Designing a nanobody against the ribonuclease P protein

The target is the protein component of ribonuclease P from Alphaproteobacteria, part of the enzyme that trims precursor tRNAs. The site consists of two helical stretches and the C-terminal loop.

Target sequence: MLTTLRQRREFLRLASQGRKVAMPGLVLQAAPTLAQKKTGLQPSGQHNTPQQNAPQIRVGFTASKKVGNAVARNRAKRRLRALAADIIGRHGQKGTDYVLIARAQTNERKLADLQKDLCMALSKLSLWRDE

Starting nanobody: QVQLVESGGALVQPGGSLRLSCAASGFTLPIIFMRWYRQAPGKEREWVAGMNVLIDRISYEDSVKGRFTISRDDARNTVYLQMNSLKPEDTAVYYCNVHAGRDYWGQGTQVTVSS

The predicted pose of the binder on its target:
């Protein structure tokens, strides 16, 4: 089950602490999911503590300014969401947060090539999960 | 119209071999995965072997490693399952699965291993 990352703090965590790989049509960032507090009265200070018992896959989507205007960036993010549902949901390592970043070429790149980019990115980060 | 046609299922003695084929046609989206599943009577369908055709990654369920080989004929859009050293436990209906935007399933082909 994919959950969407939405909070800016989580995007900043992956940008600063995550592993990353750049492919022609996208950038993939990844880091272990941090443990969550049950009651939300206290800020989380455990940025580097992996969530060992949460077999979730969480994915965030953003676009480089080089992609273009808001319409172009939203289209690029839509394409990346479809890739994540198809590929990361089934073959991404669980207990992991991902961010997919659209690049200048994302909107012009063929679907098969974007799919190959994501599969290769997961493999290069050792995050590909076989059946 | 997408079509997956499996063939090659038969009755064979233990220790024998079979080659299953799955001919794929009519796809308008890129094929990402080509897989074989099987289902024995009264059991849930289980994955047997798979191929990520975009990065040429092949994987097998542990009980068939070394006995079964998945392969593909790029020119004919056909995936094969070579099954050697067959055991009675391999008796099942074998299904081809192709993922191209969604999962597509063939009709199944019966493999029976019995003396």
């Amino acid at each position: 089950m994919l959950t969407t990352l939405r909070q800016r703090r989580e995007f900043l965590r992956l940008a600063s602490q995550g592993r990353k790989v750049a492919m022609p049509g996208l950038v993939l960032q990844a880091a272990p999911t941090l443990a969550q507090k049950k009651t939300g009265l206290q800020p989380s200070g455990q940025h580097n503590t992996p969530q060992q018992n949460a077999p979730q896959i969480r994915v965030g989507f953003t676009a480089s300014k080089k992609v273009g205007n808001a319409v172009a960036r939203n289209r690029a993010k839509r394409r990346l969401r479809a890739l994540a549902a198809d590929i990361i949901g089934r073959h991404g390592q669980k207990g992991t947060d991902y961010v997919l970043i659209a690049r200048a070429q994302t909107n012009e790149r063929k679907l098969a090539d974007l799919q190959k980019d994501l599969c290769m990115a997961l493999s290069k980060l050792s995050l590909w999960r076989d059946e | 119209q997408v079509q997956l046609v499996e063939s090659g299922g038969a009755l064979v003695q233990p220790g024998g071999s079979l080659r299953l084929s799955c001919a794929a046609s009519g796809f308008t989206l890129p094929i990402i995965f080509m897989r074989w599943y099987r289902q024995a009577p009264g059991k849930e369908r289980e994955w047997v072997a798979g191929m990520n055709v975009l990065i040429d990654r092949i994987s097998y369920e542990d009980s068939v490693k070394g006995r079964f080989t998945i392969s593909r004929d790029d020119a004919r859009n056909t995936v094969y399952l070579q099954m050697n050293s067959l055991k009675p436990e391999d008796t099942a209906v074998y299904y081809c699965n192709v993922h191209a935007g969604r999962d597509y399933w063939g009709q199944g082909t019966q493999v029976t291993v019995s003396s």

Numbering runs sequentially along each chain, not by an antibody scheme. All structures and outcomes here are model predictions, plausible but unverified by experiment. Each variant is built on and compared with the incumbent, the best design so far. Mutated residues are the nanobody's, and the partners they touch are the target's.

We begin in CDR1 with P30S and I32L. Pro30 rests on Leu111 and Ala112, and Ile32 on Ile87 and Gln115. Predicted affinity decreases. The model cannot place this variant reliably, so contacts offer no explanation.

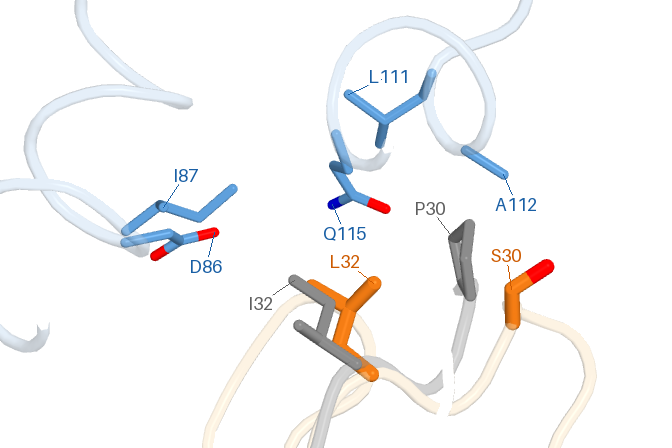
P30S and I32L near the target's Ile87, Ala112 and Gln115, with old side chains gray, new ones orange and target residues blue. Throughout, dashed lines are the polar contacts of just the one model drawn; the text counts only contacts that most of the models share.

P30L replaces the same proline, while H99N removes a CDR3 histidine that hydrogen-bonds to Asp86. This pair is expected to hurt badly. No dependable pose emerges; asparagine may be too short to reach Asp86.

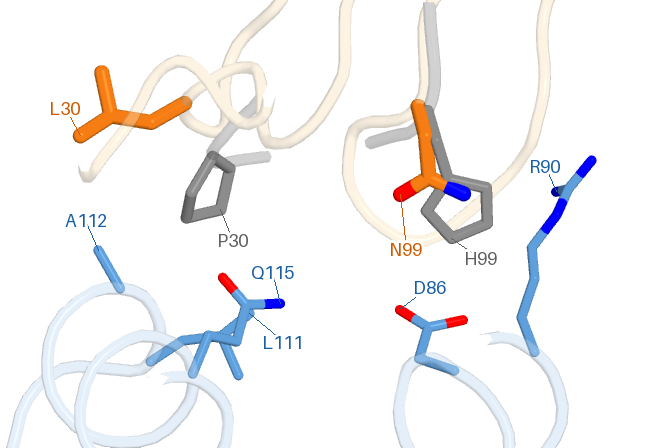
P30L and H99N overlaid on the incumbent's pose, near Asp86 and Ala112.

P30T and I32T put threonines in place of the residues touching Leu111, Ala112, Ile87 and Gln115. Predicted binding is improved, and this becomes the incumbent. Thr30 rests on Ala112, Thr32 grazes Gln115, and the nanobody's Phe33 gains contact with Cys119. Small, branched, polar side chains may let CDR1 settle better against the helix.

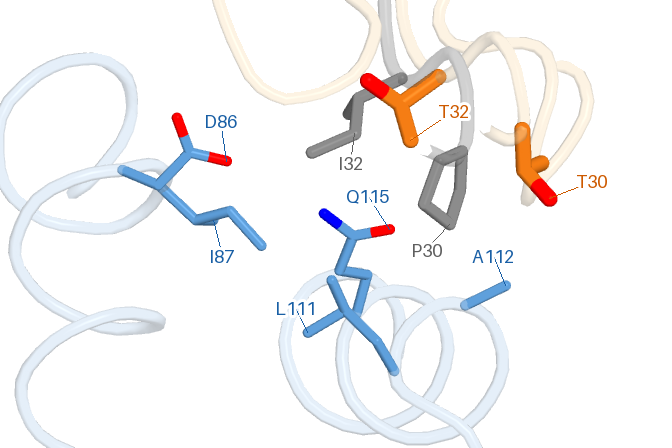
P30T and I32T beside Ile87, Ala112 and Gln115.

R57Q and D103S neutralize two charges. Arg57 in CDR2 lies against Trp128 and forms a salt bridge with Asp130, while Asp103 in CDR3 pairs with Arg90. The variant is far less likely to bind, by the model. Its placement is uncertain, plausibly because neither replacement can form a salt bridge.

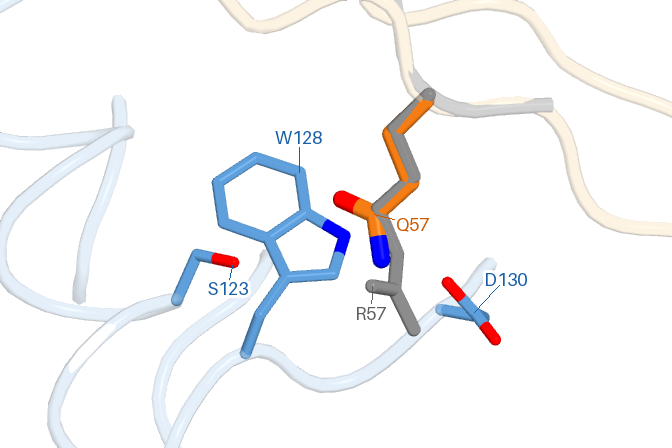
R57Q overlaid on the incumbent's pose, near Trp128 and Asp130.

Next come F33M, R35S and L54T. Phe33 touches His91, Cys119 and Trp128; Arg35 hydrogen-bonds to His91 and lies near the like-charged Arg90; Leu54 leans on Gln115 and Lys116. Predicted affinity decreases sharply, and no clear pose remains. Any relief of charge repulsion seems outweighed by lost packing or hydrogen bonding.

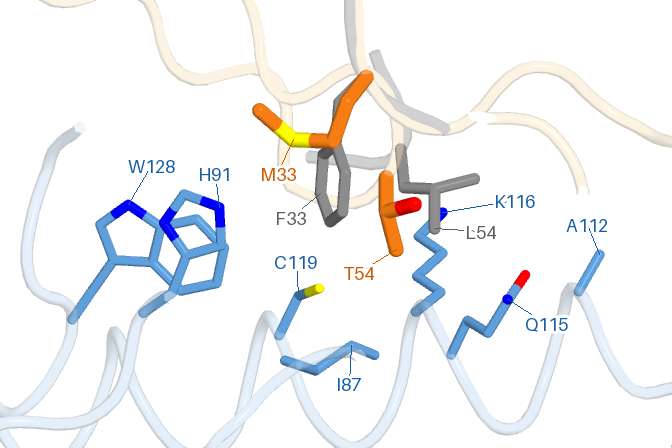
F33M and L54T overlaid on the incumbent's pose, near His91, Gln115 and Trp128.

L54Y, R57G and S59R rework CDR2, where Leu54 meets Gln115 and Lys116, Arg57 meets Trp128 and Asp130, and Ser59 touches Asp130. Predicted binding is greatly reduced. The geometry is unresolved, but an arginine at 59 apparently cannot rescue the other changes.

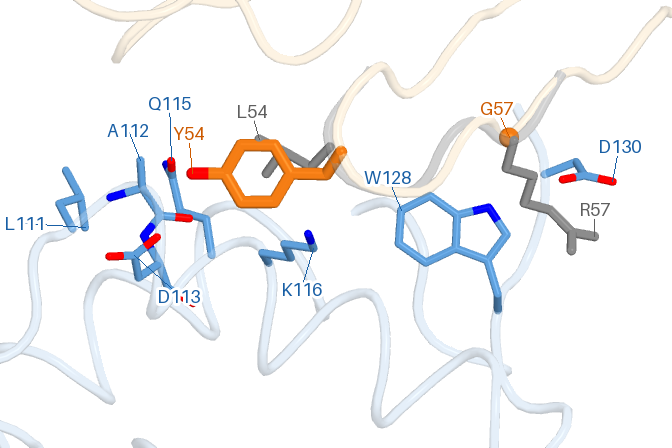
L54Y and R57G overlaid on the incumbent's pose, near Lys116, Trp128 and Asp130.

T30P and T32S alter the threonines at Ala112 and Gln115, and G101R adds a side chain to a CDR3 position without steady contact. Together they are expected to hurt. Arg101 reaches Leu111, while Pro30 and Ser32 only brush Ala112 and Gln115. Looser CDR1 packing may cost more than the new contact supplies.

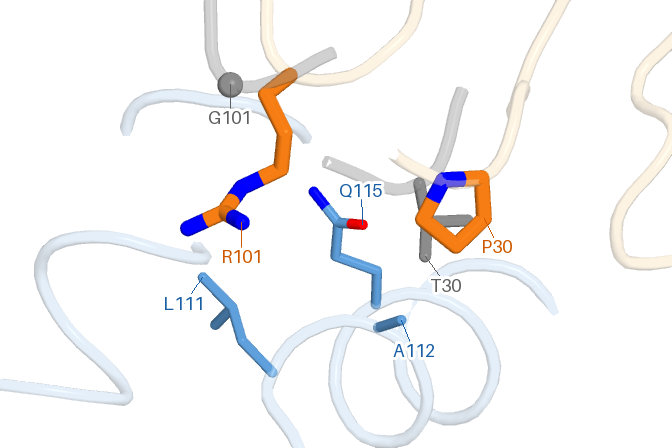
T30P and G101R near Leu111, Ala112 and Gln115.

T30E, S59D and H99F change the residues meeting Ala112, Asp130 and Asp86, respectively. A large decrease in predicted affinity follows, with no trustworthy pose. Asp59 would probably repel Asp130, and phenylalanine cannot keep the hydrogen bond to Asp86.

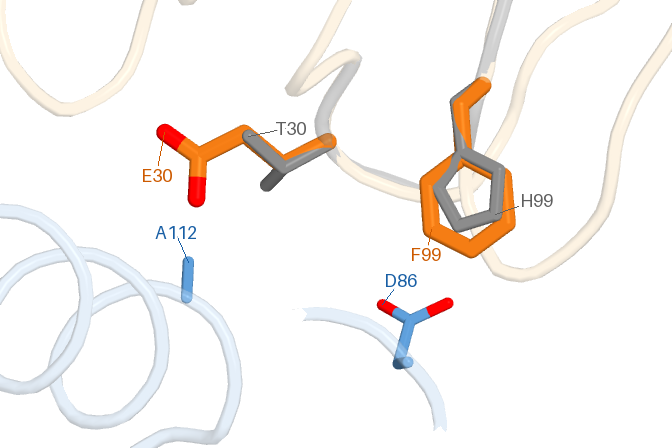
T30E and H99F overlaid on the incumbent's pose, near Ala112 and Asp86.

F33S removes the ring lying against His91, Cys119 and Trp128, and L54Q makes the contact with Gln115 and Lys116 polar. By the model, this variant is much less likely to bind. It finds no convincing position, perhaps because two hydrophobic contacts go without replacement.

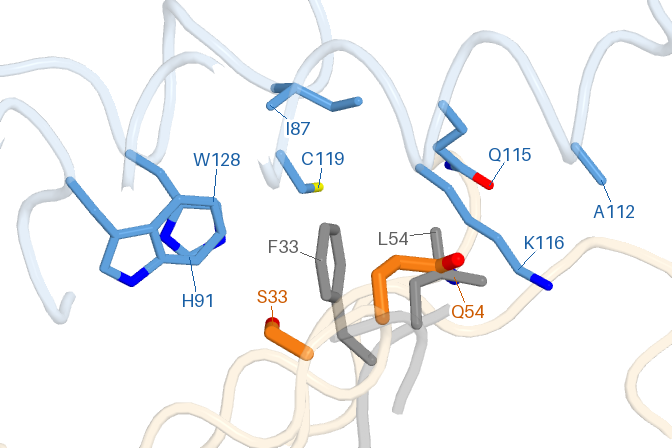
F33S and L54Q near His91, Gln115, Lys116 and Trp128.

F33S now comes with T30S, at the Ala112 contact, and N52Y, at a CDR2 asparagine touching Trp128. Predicted affinity increases greatly, giving a new incumbent. Tyr52 packs against Trp128 and Asp130 and hydrogen-bonds to the Asp130 backbone. Ser30 and Ser33 just skim Gln115 and His91. The nanobody's Arg35 gains hydrogen bonds to the backbone of Arg129 and Asp130 and touches Glu131, though its Arg57 leaves Trp128 and its Ser59 stops packing on Asp130. Shrinking 33 may make room for a ring at 52, which would explain why Ser33 fares differently here.

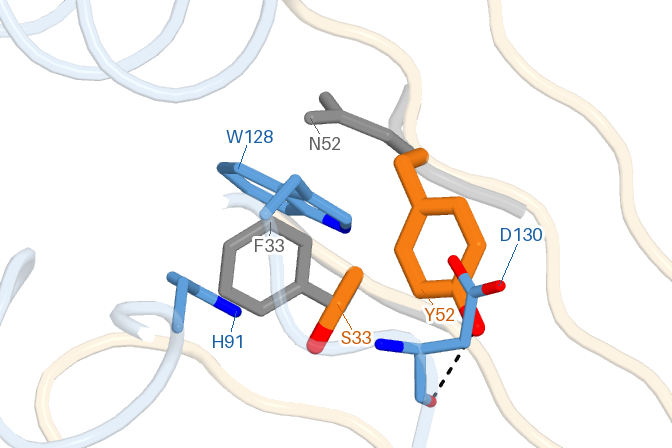
F33S and N52Y near His91, Trp128 and Asp130, with the old binder overlaid on the new pose.

S33Y enlarges the serine skimming His91, Y52K replaces the ring on Trp128 and Asp130, and N97Y replaces a CDR3 asparagine hydrogen-bonded to Arg90. Predicted binding is severely reduced. With no reliable pose, crowding and lost aromatic packing are only possible causes.

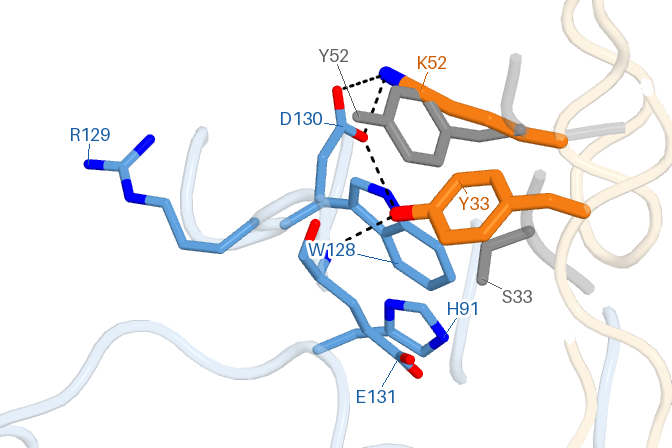
S33Y and Y52K near His91, Trp128 and Asp130.

Y52K is then paired with I55V, which shortens a CDR2 isoleucine nestled against Cys119, Met120, Ser123 and Trp128. The combination is expected to hurt a great deal, and the complex is again poorly defined. Both variants carrying Lys52 suggest that a positive charge near Asp130 is no substitute for the ring, though neither isolates it.

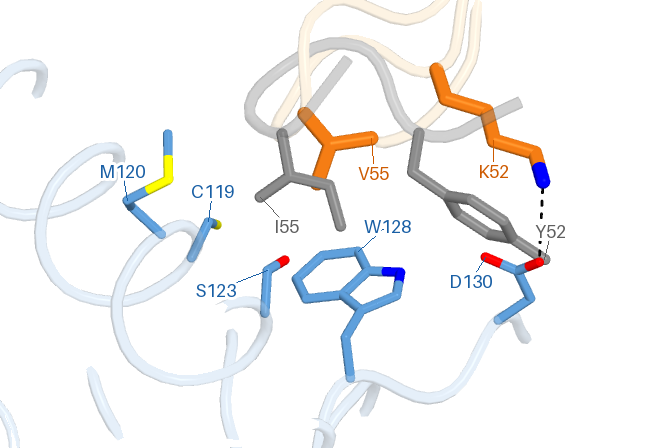
Y52K and I55V near Cys119, Met120, Trp128 and Asp130.

S30T adds a methyl group to the serine grazing Gln115, and V53T changes a CDR2 residue with no steady contact. The result is more likely to bind, by the model, and takes over as incumbent. Thr30 hydrogen-bonds to Gln115, and the nanobody's Thr32 packs against Ile87, His91 and Cys119, although its Asn97 loses the bond to Arg90. Better seating of CDR1 is a likely reason, but Thr53, still without steady contact, could act indirectly.

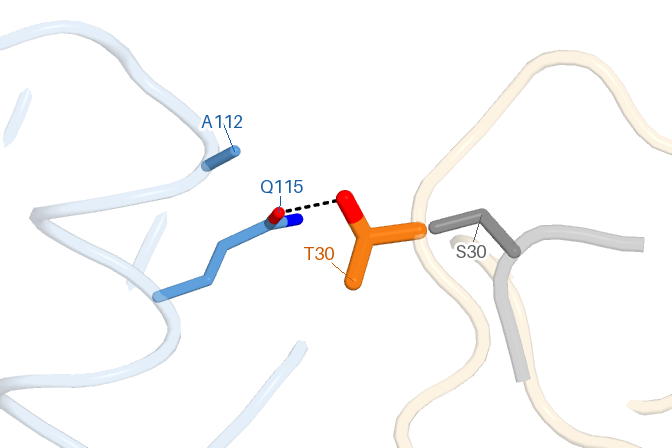
S30T beside Ala112 and Gln115.

T32I and S33F restore two starting residues. Thr32 sits among Ile87, His91 and Cys119 and hydrogen-bonds to His91, which Ser33 touches lightly. Predicted affinity decreases steeply. Ile32 shifts to Gln115 and Phe33 regains His91, Cys119 and Trp128, but the nanobody's Thr30 loses its bond to Gln115, and its Arg35 those to the target's backbone. The added bulk probably displaces these polar contacts.

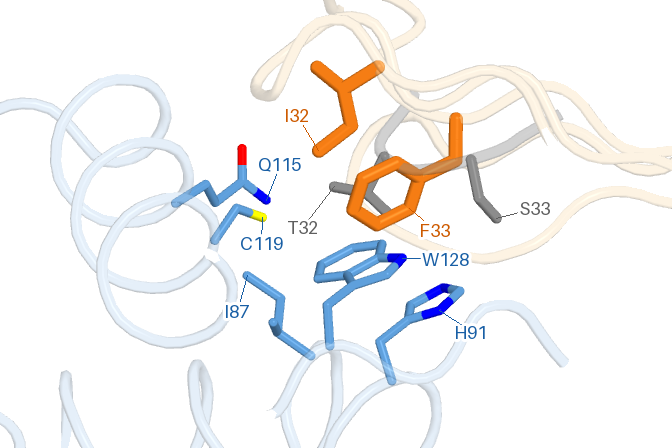
T32I and S33F near Ile87, His91, Gln115 and Trp128.

S33N, S59K and N97G alter a light contact with His91, a hydrogen bond to Asp130 and a light contact with Arg90. Predicted binding is much reduced. Asn33 hydrogen-bonds to Glu131, Lys59 forms a salt bridge with Asp130, and Gly97 has no steady partner. Meanwhile the nanobody's Thr32 loses Ile87 and His91, suggesting that a tighter hold on the loop pulls CDR1 off the helix.

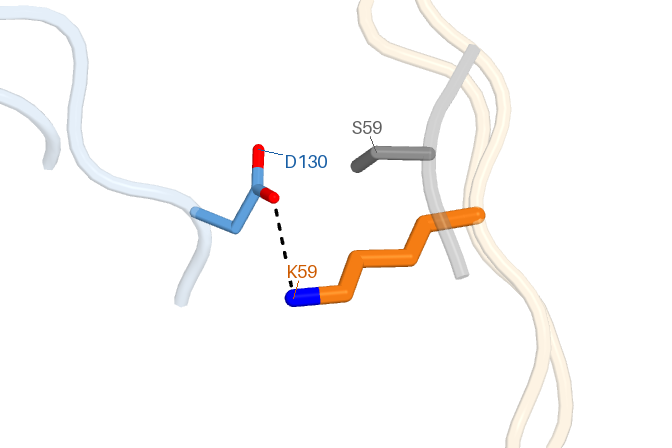
S59K beside Asp130.

The best design is therefore the incumbent left by S30T and V53T. It differs from the start by P30T, I32T, F33S, N52Y and V53T, and is far more likely to bind, by the model, with a confidently predicted interface.

Final nanobody: QVQLVESGGALVQPGGSLRLSCAASGFTLTITSMRWYRQAPGKEREWVAGMYTLIDRISYEDSVKGRFTISRDDARNTVYLQMNSLKPEDTAVYYCNVHAGRDYWGQGTQVTVSS

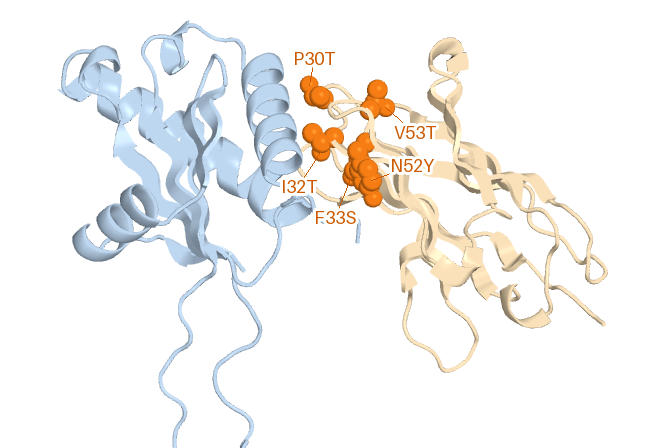
The final complex, target pale blue and nanobody pale orange, with side chains that differ from the start as orange spheres.

Against the target's helices, the predictions favor small, hydroxyl-bearing side chains in CDR1: Thr30 for Gln115, and Thr32 for Ile87, His91 and Cys119. They favor a small residue at 33 paired with tyrosine at 52, which covers Trp128 and bonds to the loop backbone. The nanobody's hydrophobic Ile55 suits the patch around Cys119 and Met120.

Around this core, the favored design matches polar partners. Its Arg35 and framework Trp47 bond to the loop backbone, its Arg57 and Ser59 engage Asp130, its His99 meets Asp86, and its Asp103 and framework Tyr37 meet Arg90. The predictions argue against bulk at 32 and 33 alongside Tyr52, lysine at 52, charge at 59, and removing the established salt bridges. Because the mutations came in groups, these preferences are inferences about combinations.